# Substitutions in a minibinder against cyanobacterial CheY

The target was the chemotaxis response regulator CheY from Cyanobacteriota: MKQVLVVEDCRTEQTMIVSILEKLGHQAHVAETAEKAMEWLATHQPPDLIVLDIVMPGANGFELCREVRANSLLKTVPIIFCSSKDQDFDRFWALRQGGNAYITKPFEPEDLIETINEYLPPLPQ

The starting binder had 64 residues and three helices: GPLTPREQRIKETREEFAPKSRAQKERLLSQAEQYMAEIRREGTGSPEFVDAVQDLINILRDLL

Here is the predicted structure of the unmutated complex.
Amino acid sequence: MKQVLVVEDCRTEQTMIVSILEKLGHQAHVAETAEKAMEWLATHQPPDLIVLDIVMPGANGFELCREVRANSLLKTVPIIFCSSKDQDFDRFWALRQGGNAYITKPFEPEDLIETINEYLPPLPQ
Amino acid sequence: GPLTPREQRIKETREEFAPKSRAQKERLLSQAEQYMAEIRREGTGSPEFVDAVQDLINILRDLL
């Protein structure tokens, strides 16, 4: 069982992402803003993965990713961007800030599952 | 002496984009300029983050 931080302000998107994570056997904590995500990260053990939208009220997901990478305790936590921003700049800039993968909304659940399993491999049976 | 972290990022970005086609650089510049306009209109982004976006824009303009 792994701990995943989901940073997403849209309730429908939160529910879908959390459902996928729970089906994979992971626990999810939802933060609706970059500020709430940083507060949670400061008061808990590092998560095993962050799933991060770019478009949020206040600070955006690019800036949050940059801040996570600047924190020595969090700099190796895998970050998957999951966002409606779909231009070449958005993917380039996300990876430049330290993201590990980029999934464009709308996405097939299988795409997110495959990407999560790349960073959180299923336990061997 | 060694480059500062910002100078190192600028050097690496220049090296990454120098071999790209003119069309690829023009598209990325247009998208970066659009993004800068968005964050300025919304009043978002720390000064350091805004500087990083501006560095990218300046590099692409110089290479074109």
């Amino acid at each position: 069982m792994k701990q995943v931080l989901v940073v997403e302000d849209c309730r429908t998107e939160q529910t879908m992402i959390v459902s996928i994570l729970e089906k994979l056997g992971h626990q999810a904590h939802v933060a609706e803003t970059a500020e709430k995500a940083m507060e949670w990260l400061a008061t808990h053990q590092p998560p095993d993965l962050i799933v991060l939208d770019i478009v949020m009220p206040g600070a955006n997901g690019f800036e949050l990713c940059r801040e996570v990478r600047a924190n020595s305790l969090l700099k190796t936590v895998p970050i998957i961007f999951c966002s409606s921003k779909d231009q070449d700049f958005d993917r380039f800039w996300a990876l430049r800030q330290g993201g590990n993968a980029y999934i464009t909304k709308p996405f097939e659940p299988e795409d997110l599952i495959e990407t999560i399993n790349e960073y959180l491999p299923p336990l061997p049976q | 002496g060694p480059l500062t972290p910002r100078e190192q990022r600028i050097k690496e970005t220049r090296e990454e984009f120098a071999p790209k086609s003119r069309a690829q650089k023009e598209r990325l510049l247009s998208q970066a300029e659009q993004y800068m306009a968005e964050i300025r209109r919304e009043g978002t982004g720390s000064p350091e983050f805004v500087d990083a976006v501006q560095d990218l824009i300046n590099i692409l303009r110089d290479l074109l």

The site on CheY centred on four aromatic residues in helices: Phe62, Phe89, Phe92 and Trp93. Around them lay acidic Glu63 and Asp88, basic Arg66, Lys85 and Arg96, and polar Asn60, Gln87 and Gln97. The binder's first helix faced Phe92 and Arg96, its second ran across Phe89, and its third covered Trp93.

All structures and binding effects here came from computation, and none was measured. Each variant was built on, and compared with, the best design up to that point, called the reference.

## 1. Glutamate in place of Arg9

Against the target, glutamate in place of Arg9 made for a better predicted binder. In the first helix, the arginine had sat near the target's Arg66, putting two positive charges together. Glutamate formed a salt bridge with the target's Arg96, so the reversal probably traded repulsion for attraction. This variant became the reference.

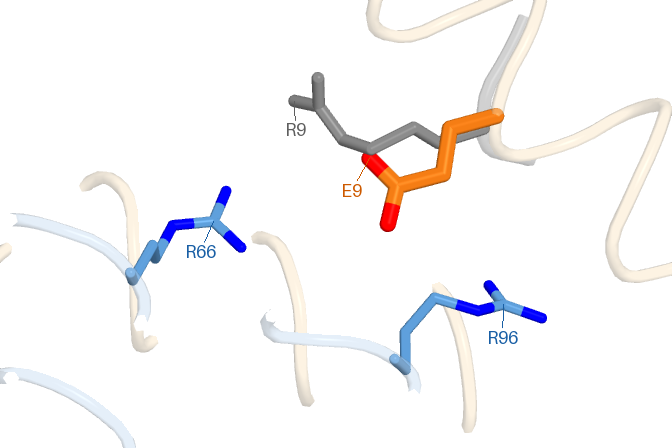
Glutamate (orange) in place of Arg9 (gray), with the target's Arg66 and Arg96 in blue. Throughout, dashed lines are the polar contacts of just the one model drawn; the text counts only contacts that most of the models share.

## 2. Glutamate in place of Ile39

Glutamate in place of Ile39 was a predicted loss for binding and was dropped. Both side chains only grazed the target's Asn60 from the second helix, so the contacts did not explain the result.

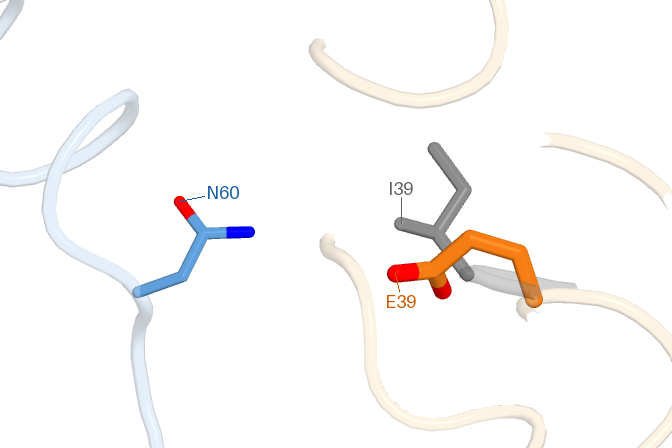
Glutamate in place of Ile39, with the target's Asn60.

## 3. Tryptophan in place of Glu38

With tryptophan in place of Glu38, the binder was predicted to bind far more weakly. This second-helix glutamate had paired with the target's Lys85 in the starting design but hardly reached it in the reference. The variant could not be placed reliably on CheY, leaving the cause unclear, and Glu38 stayed.

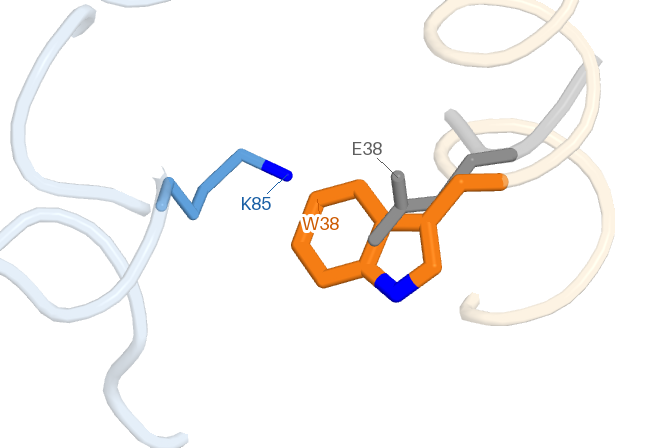
Tryptophan in place of Glu38, with the target's Lys85.

## 4. Proline in place of Phe17, alanine in place of Tyr35

Proline in place of Phe17 and alanine in place of Tyr35 made for a far worse predicted binder. Phe17, in the first helix, had rested on the target's Phe92. Tyr35, in the second, had hydrogen-bonded to the target's Asn60 and lain against its Phe62 and Phe89.

No dependable complex emerged. Proline can disrupt a helix, and alanine offers neither ring nor hydroxyl, so either could have been responsible. Neither was kept.

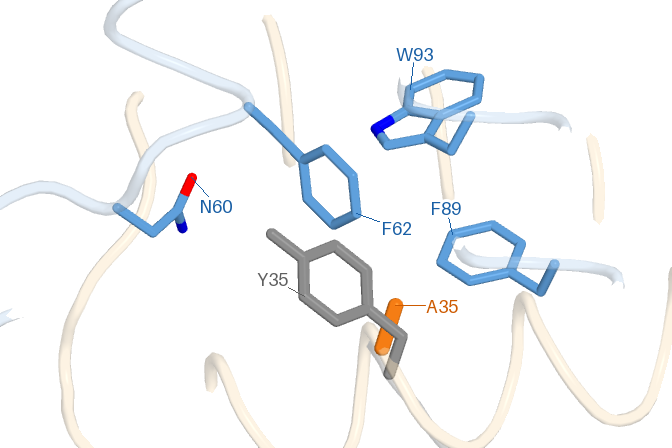
Alanine in place of Tyr35, overlaid on the earlier design's pose, with the target's Asn60, Phe62, Phe89 and Trp93.

## 5. Tyrosine in place of Ser46

Tyrosine in place of Ser46 was a loss for computed binding. This loop position kept its backbone hydrogen bond to the target's Glu63, and the ring added packing against Ala59 and Glu63. The binder's Glu9 also gained a salt bridge to the target's Arg66. These additions gave no obvious reason for the decline, and serine stayed.

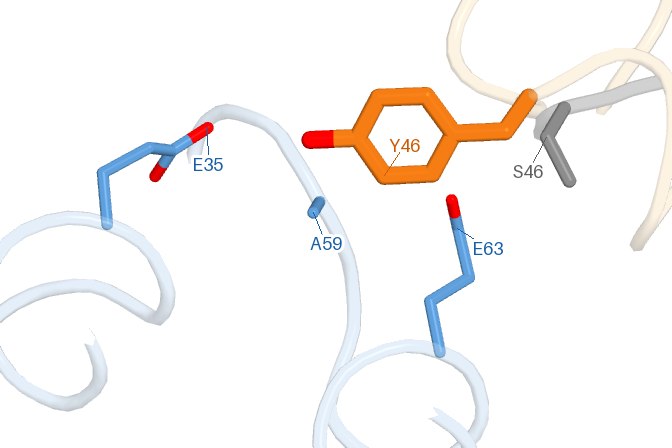
Tyrosine in place of Ser46, with the target's Glu35, Ala59 and Glu63.

## 6. Tryptophan in place of Glu9

With tryptophan in place of Glu9, modelled binding was weaker. The salt bridge to the target's Arg96 gave way to packing against its Trp93 and Arg96 and a backbone hydrogen bond to Arg96, while the binder's Glu16 gained contact with the target's Phe92. Charge pairing seemed worth more here than aromatic surface, and Glu9 was retained.

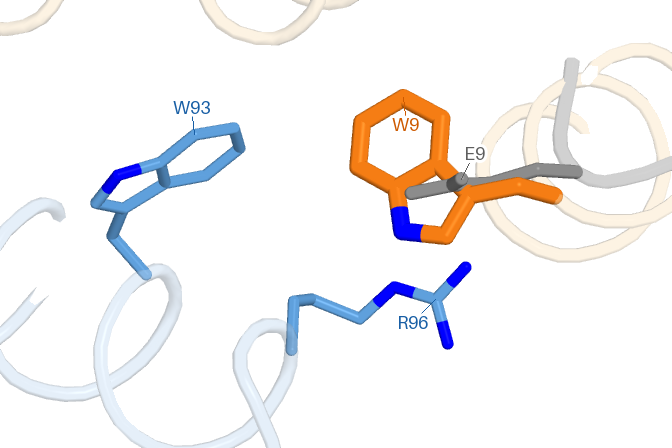
Tryptophan in place of Glu9, with the target's Trp93 and Arg96.

## 7. Alanine in place of Glu16

Alanine in place of Glu16 made for a far better predicted binder. This first-helix position gave up a salt bridge to the target's Arg96 and settled against its Phe92. Elsewhere, the binder's Glu12 took over the pairing with Arg96, its Glu9 paired with the target's Arg66, and its Lys20 reached Phe92.

A small, helix-favoring side chain plausibly let this whole stretch fit more closely. The variant became the reference.

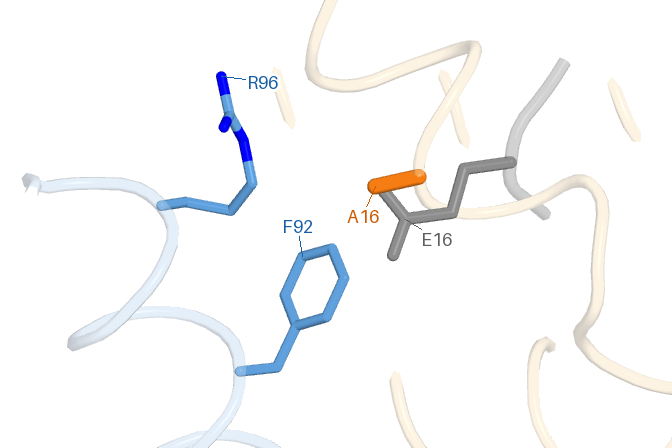
Alanine in place of Glu16, with the target's Phe92 and Arg96.

## 8. Glutamate in place of Thr13

Glutamate in place of Thr13 was a large predicted loss for binding. Threonine had hydrogen-bonded to the target's Arg96, which glutamate scarcely touched. The salt bridges from the binder's Glu9 and Glu12 to the target's Arg66 and Arg96 also disappeared. Another acid on the first helix may have upset an already satisfied charge network, and Thr13 stayed.

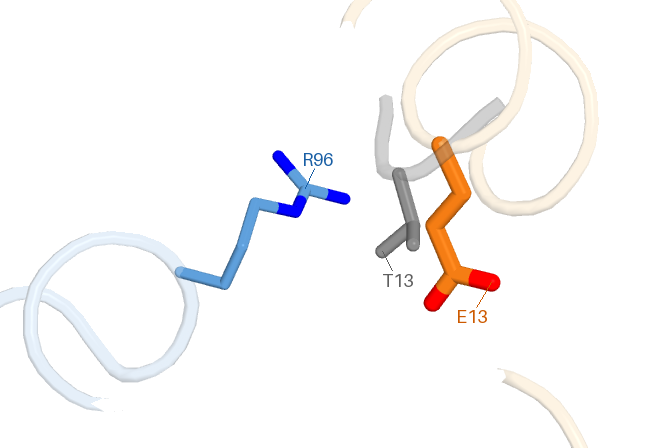
Glutamate in place of Thr13, with the target's Arg96.

## 9. Arginine in place of Phe49

With arginine in place of Phe49, the binder was expected to bind far more weakly. From the third helix, the ring had nestled among the target's Phe62, Glu63, Arg66 and Trp93. The variant gave no trustworthy pose and was discarded. A flexible, charged side chain was probably a poor substitute in this partly aromatic pocket.

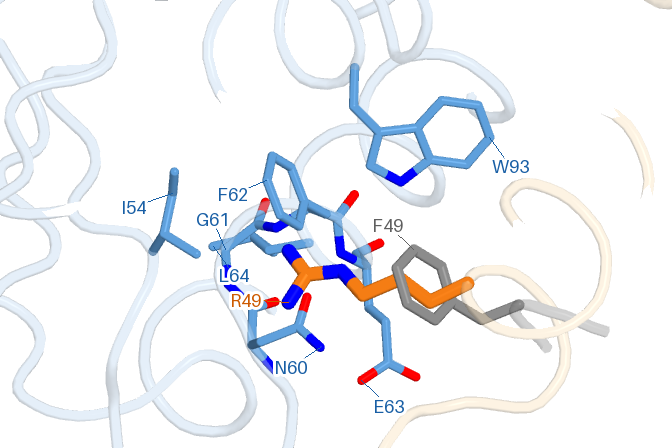
Arginine in place of Phe49, overlaid on the earlier design's pose, with target residues including Phe62, Glu63 and Trp93.

## 10. Leucine in place of Gln31

Leucine in place of Gln31 made for a far worse modelled binder. The second-helix glutamine had lain against the target's Gln87 and Phe89 and hydrogen-bonded to the backbone of its Asp88 and Phe89. Leucine's side chain cannot make those bonds, a likely cause, although the variant's placement was too uncertain to inspect. Gln31 stayed.

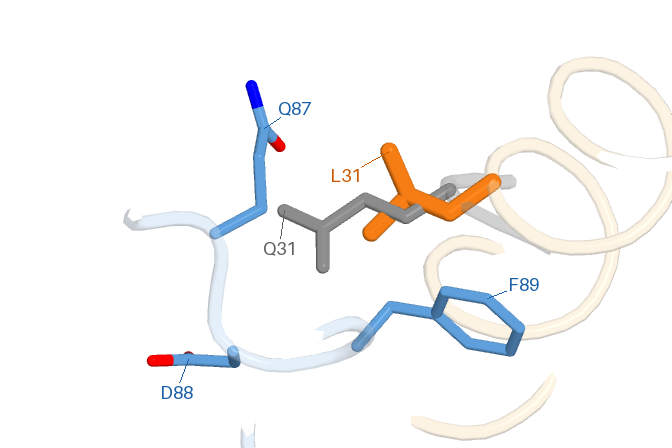
Leucine in place of Gln31, with the target's Gln87, Asp88 and Phe89.

## 11. Isoleucine in place of Ala16

Isoleucine in place of Ala16 was a large loss for predicted binding. It still touched the target's Phe92, but the binder's Lys20 no longer did. New polar contacts from the binder's Glu9, Glu38 and Ser46 to the target's Arg96, Lys85 and Glu63, respectively, did not compensate. Alanine stayed, and its advantage over both glutamate and isoleucine suggested that small size mattered here.

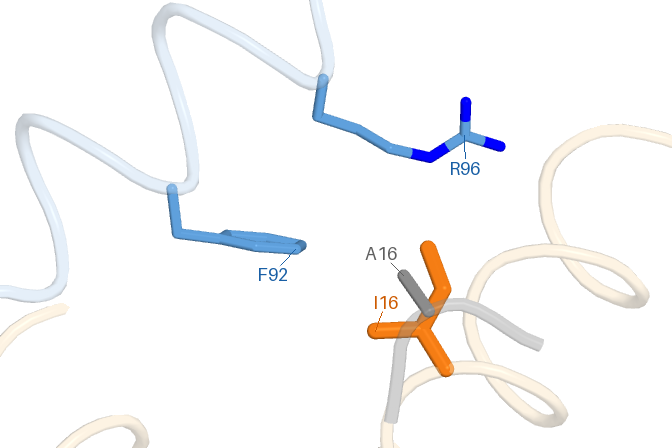
Isoleucine in place of Ala16, with the target's Phe92 and Arg96.

## 12. Tyrosine in place of Leu28

With tyrosine in place of Leu28, computed binding was far weaker. Both residues met the target's Asp88, Phe89 and Phe92 from the second helix. However, the binder's Ala16 and Lys20 lost contact with Phe92, and its Glu48 lost a salt bridge to the target's Arg66. The binder's Glu38 and Ser46 gained polar contacts, but the larger ring may have pushed the first helix aside. Leucine stayed.

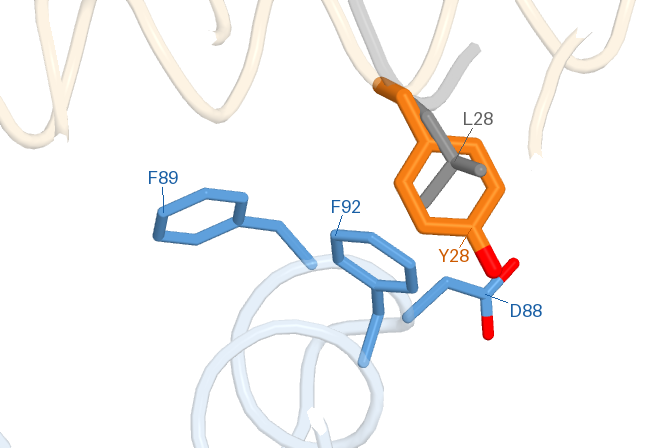
Tyrosine in place of Leu28, with the target's Asp88, Phe89 and Phe92.

## 13. Isoleucine in place of Phe17, serine in place of Gly45

Isoleucine in place of Phe17 and serine in place of Gly45 made for a better predicted binder. Isoleucine rested on the target's Phe92, as phenylalanine had. In the loop, glycine had brushed the target's Glu63, and serine brushed both Asn60 and Glu63. Such similar contacts left the gain unexplained, and neither substitution could be credited alone. Both entered the reference.

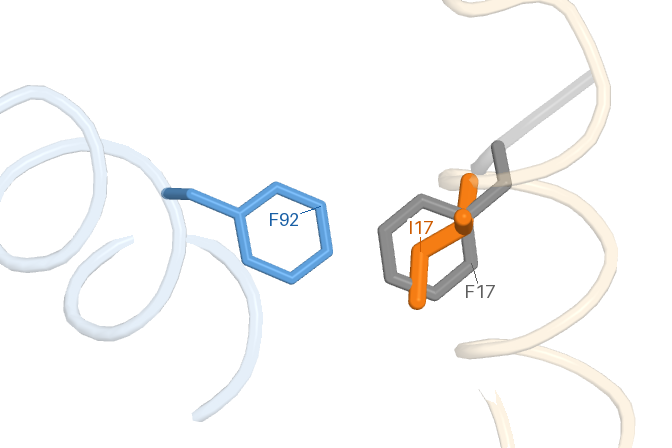
Isoleucine in place of Phe17, with the target's Phe92.

## 14. Methionine in place of Ser46, tryptophan in place of Val53

Methionine in place of Ser46 with tryptophan in place of Val53 was a large predicted loss for binding. Methionine lay against the target's Ala59, Glu63, Leu64 and Glu67, without the loop's backbone hydrogen bond to Glu63. In the third helix, valine had touched the target's Trp93, whereas tryptophan also reached Phe62 and Phe89 and hydrogen-bonded to Glu63.

Among other shifts, the binder's Tyr35 switched its hydrogen bond from the target's Asn60 to Asp90, and the binder's Glu48 lost its salt bridge. The combined bulk apparently rearranged the interface, and both substitutions were dropped.

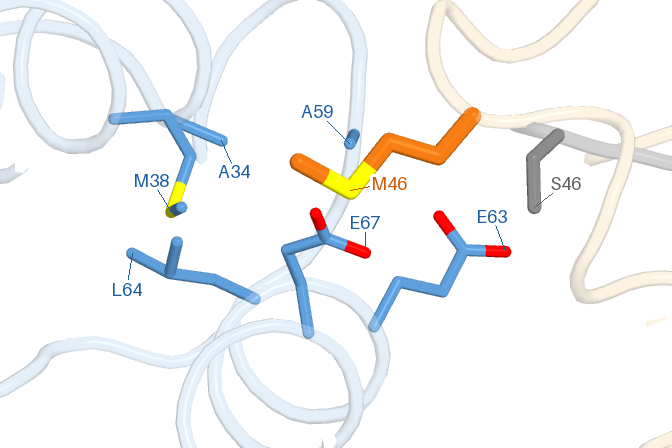
Methionine in place of Ser46, with the old binder overlaid on the new pose and target residues including Ala59, Glu63, Leu64 and Glu67.

## 15. Tyrosine in place of Glu9, methionine in place of Leu28

With tyrosine in place of Glu9 and methionine in place of Leu28, the binder was predicted to bind more weakly. Tyrosine leaned on the target's Arg96 and hydrogen-bonded to its backbone and to Gln97, but the target's Arg66 lost its salt bridges to the binder's Glu9 and Glu48. Methionine kept leucine's contacts with the target's Asp88 and Phe92 but missed Phe89. Either change could have hurt, and neither was kept.

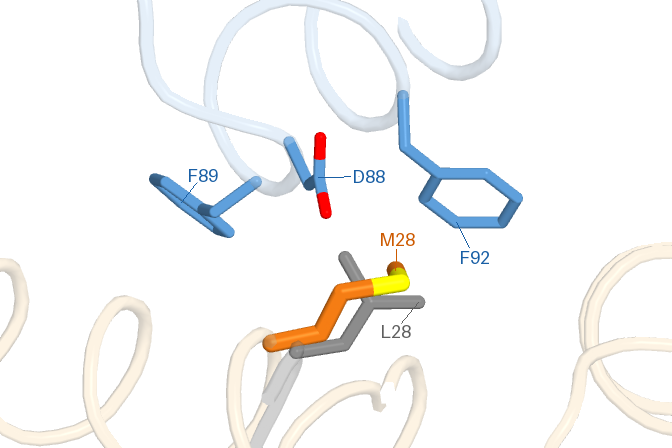
Methionine in place of Leu28, with the target's Asp88, Phe89 and Phe92.

## 16. Phenylalanine in place of Ala32

Phenylalanine in place of Ala32 made for a far worse computed binder. The second-helix alanine had sat against the target's Phe89, and the ring extended to Phe92 and Trp93 as well. The binder's Leu56 shifted from Phe89 to Phe92, while its Leu28 and Gln31 lost packing against the target's Asp88 and Gln87, respectively. The ring probably crowded its neighbors, and alanine stayed.

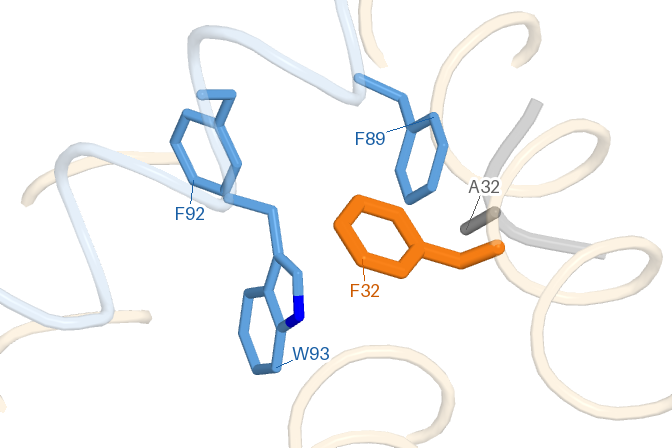
Phenylalanine in place of Ala32, with the target's Phe89, Phe92 and Trp93.

## 17. Arginine in place of Ser45, tyrosine in place of Phe49

Arginine in place of Ser45 with tyrosine in place of Phe49 was roughly binding-neutral in the prediction. Where serine had made only glancing contact, arginine paired with the target's Glu63, lay against Asn60 and hydrogen-bonded to the Gly58 backbone. Tyrosine kept phenylalanine's packing and added a hydrogen bond to the target's Trp93. The binder's Ser46 lost its backbone bond to Glu63, perhaps offsetting these gains. The reference was unchanged.

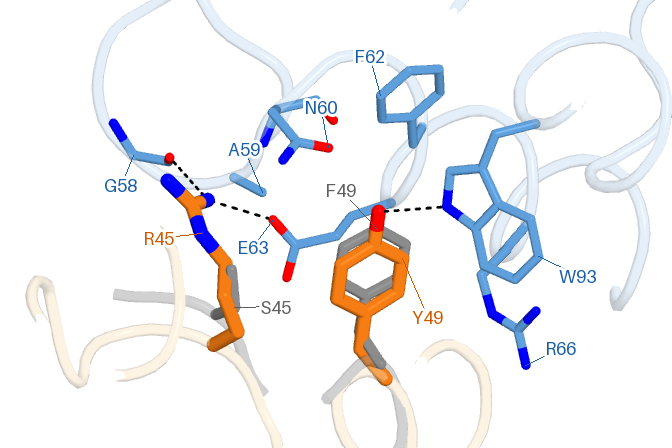
Tyrosine in place of Phe49 and arginine in place of Ser45, with target residues including Gly58, Asn60, Glu63 and Trp93.

## 18. Proline in place of Leu28

With proline in place of Leu28, modelled binding was far weaker. Leucine's packing against the target's Asp88, Phe89 and Phe92 dwindled to a light touch on Phe89. Proline probably left a gap and may also have distorted the second helix. It was not kept.

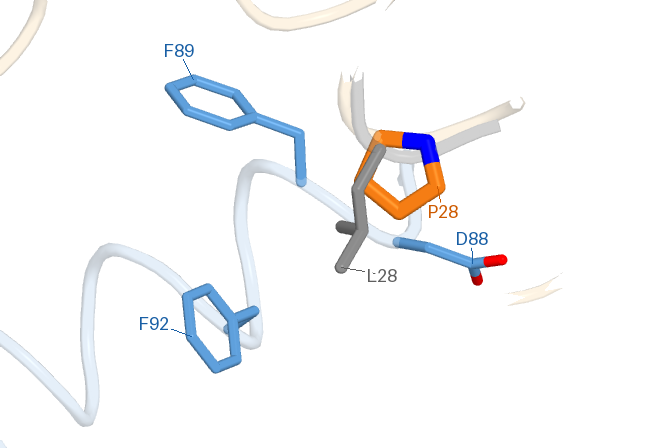
Proline in place of Leu28, with the target's Asp88, Phe89 and Phe92.

## 19. Valine in place of Thr13

Valine in place of Thr13 made for an essentially unchanged binder in the prediction. Threonine had touched the target's Phe92 and hydrogen-bonded to Arg96, while the similarly sized valine only skimmed Arg96. That bond therefore seemed dispensable, suggesting that glutamate had failed here through its charge or length. Threonine stayed.

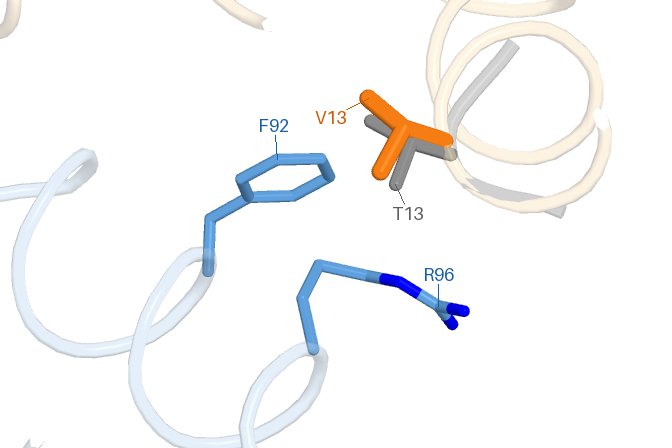
Valine in place of Thr13, with the target's Phe92 and Arg96.

## The best design and what CheY wants from a binder

The best design was variant 13, predicted to bind far better than the start: GPLTPREQEIKETREAIAPKSRAQKERLLSQAEQYMAEIRREGTSSPEFVDAVQDLINILRDLL

It carried glutamate in place of Arg9, alanine in place of Glu16, isoleucine in place of Phe17 and serine in place of Gly45.

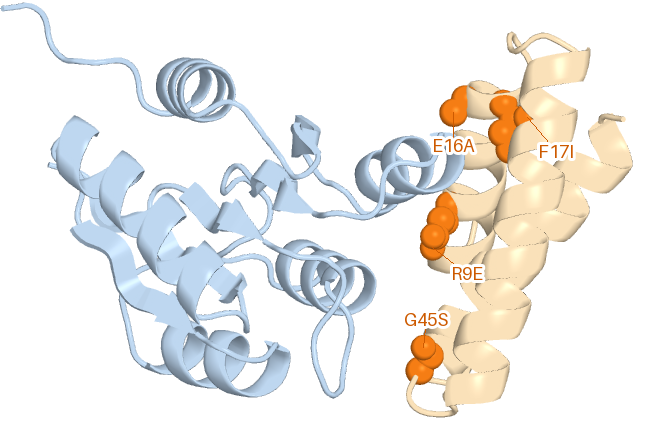
The final complex, with the target in pale blue, the binder in pale orange and side chains that differ from the start as orange spheres.

The predictions favored a close-fitting cover for CheY's aromatic patch. On the binder, that meant an aromatic ring at position 49, leucine at 28, alanine at 16 and 32, and further nonpolar contact from Ile17, Ala52, Val53 and Leu56. The binder's Gln31 supplied hydrogen bonds to the target's backbone, and its Tyr35 combined ring packing with a bond to the target's Asn60.

At the rim, the predictions favored complementary charge, most directly glutamate at binder position 9. In the best model, the binder's Glu9 and Glu48 paired with the target's Arg66, its Glu12 with the target's Arg96, and its Arg27 with the target's Asp88. Binder position 13 accepted either threonine or valine.

The predictions argued against added bulk at binder positions 16, 28, 32, 38 and 46, glutamate at 13 or 39, arginine at 9 or 49, and proline in the contacting helices. Larger side chains often added contacts while lowering predicted binding, and the largest predicted gain came from a smaller one, as its neighbors made new contacts with the target.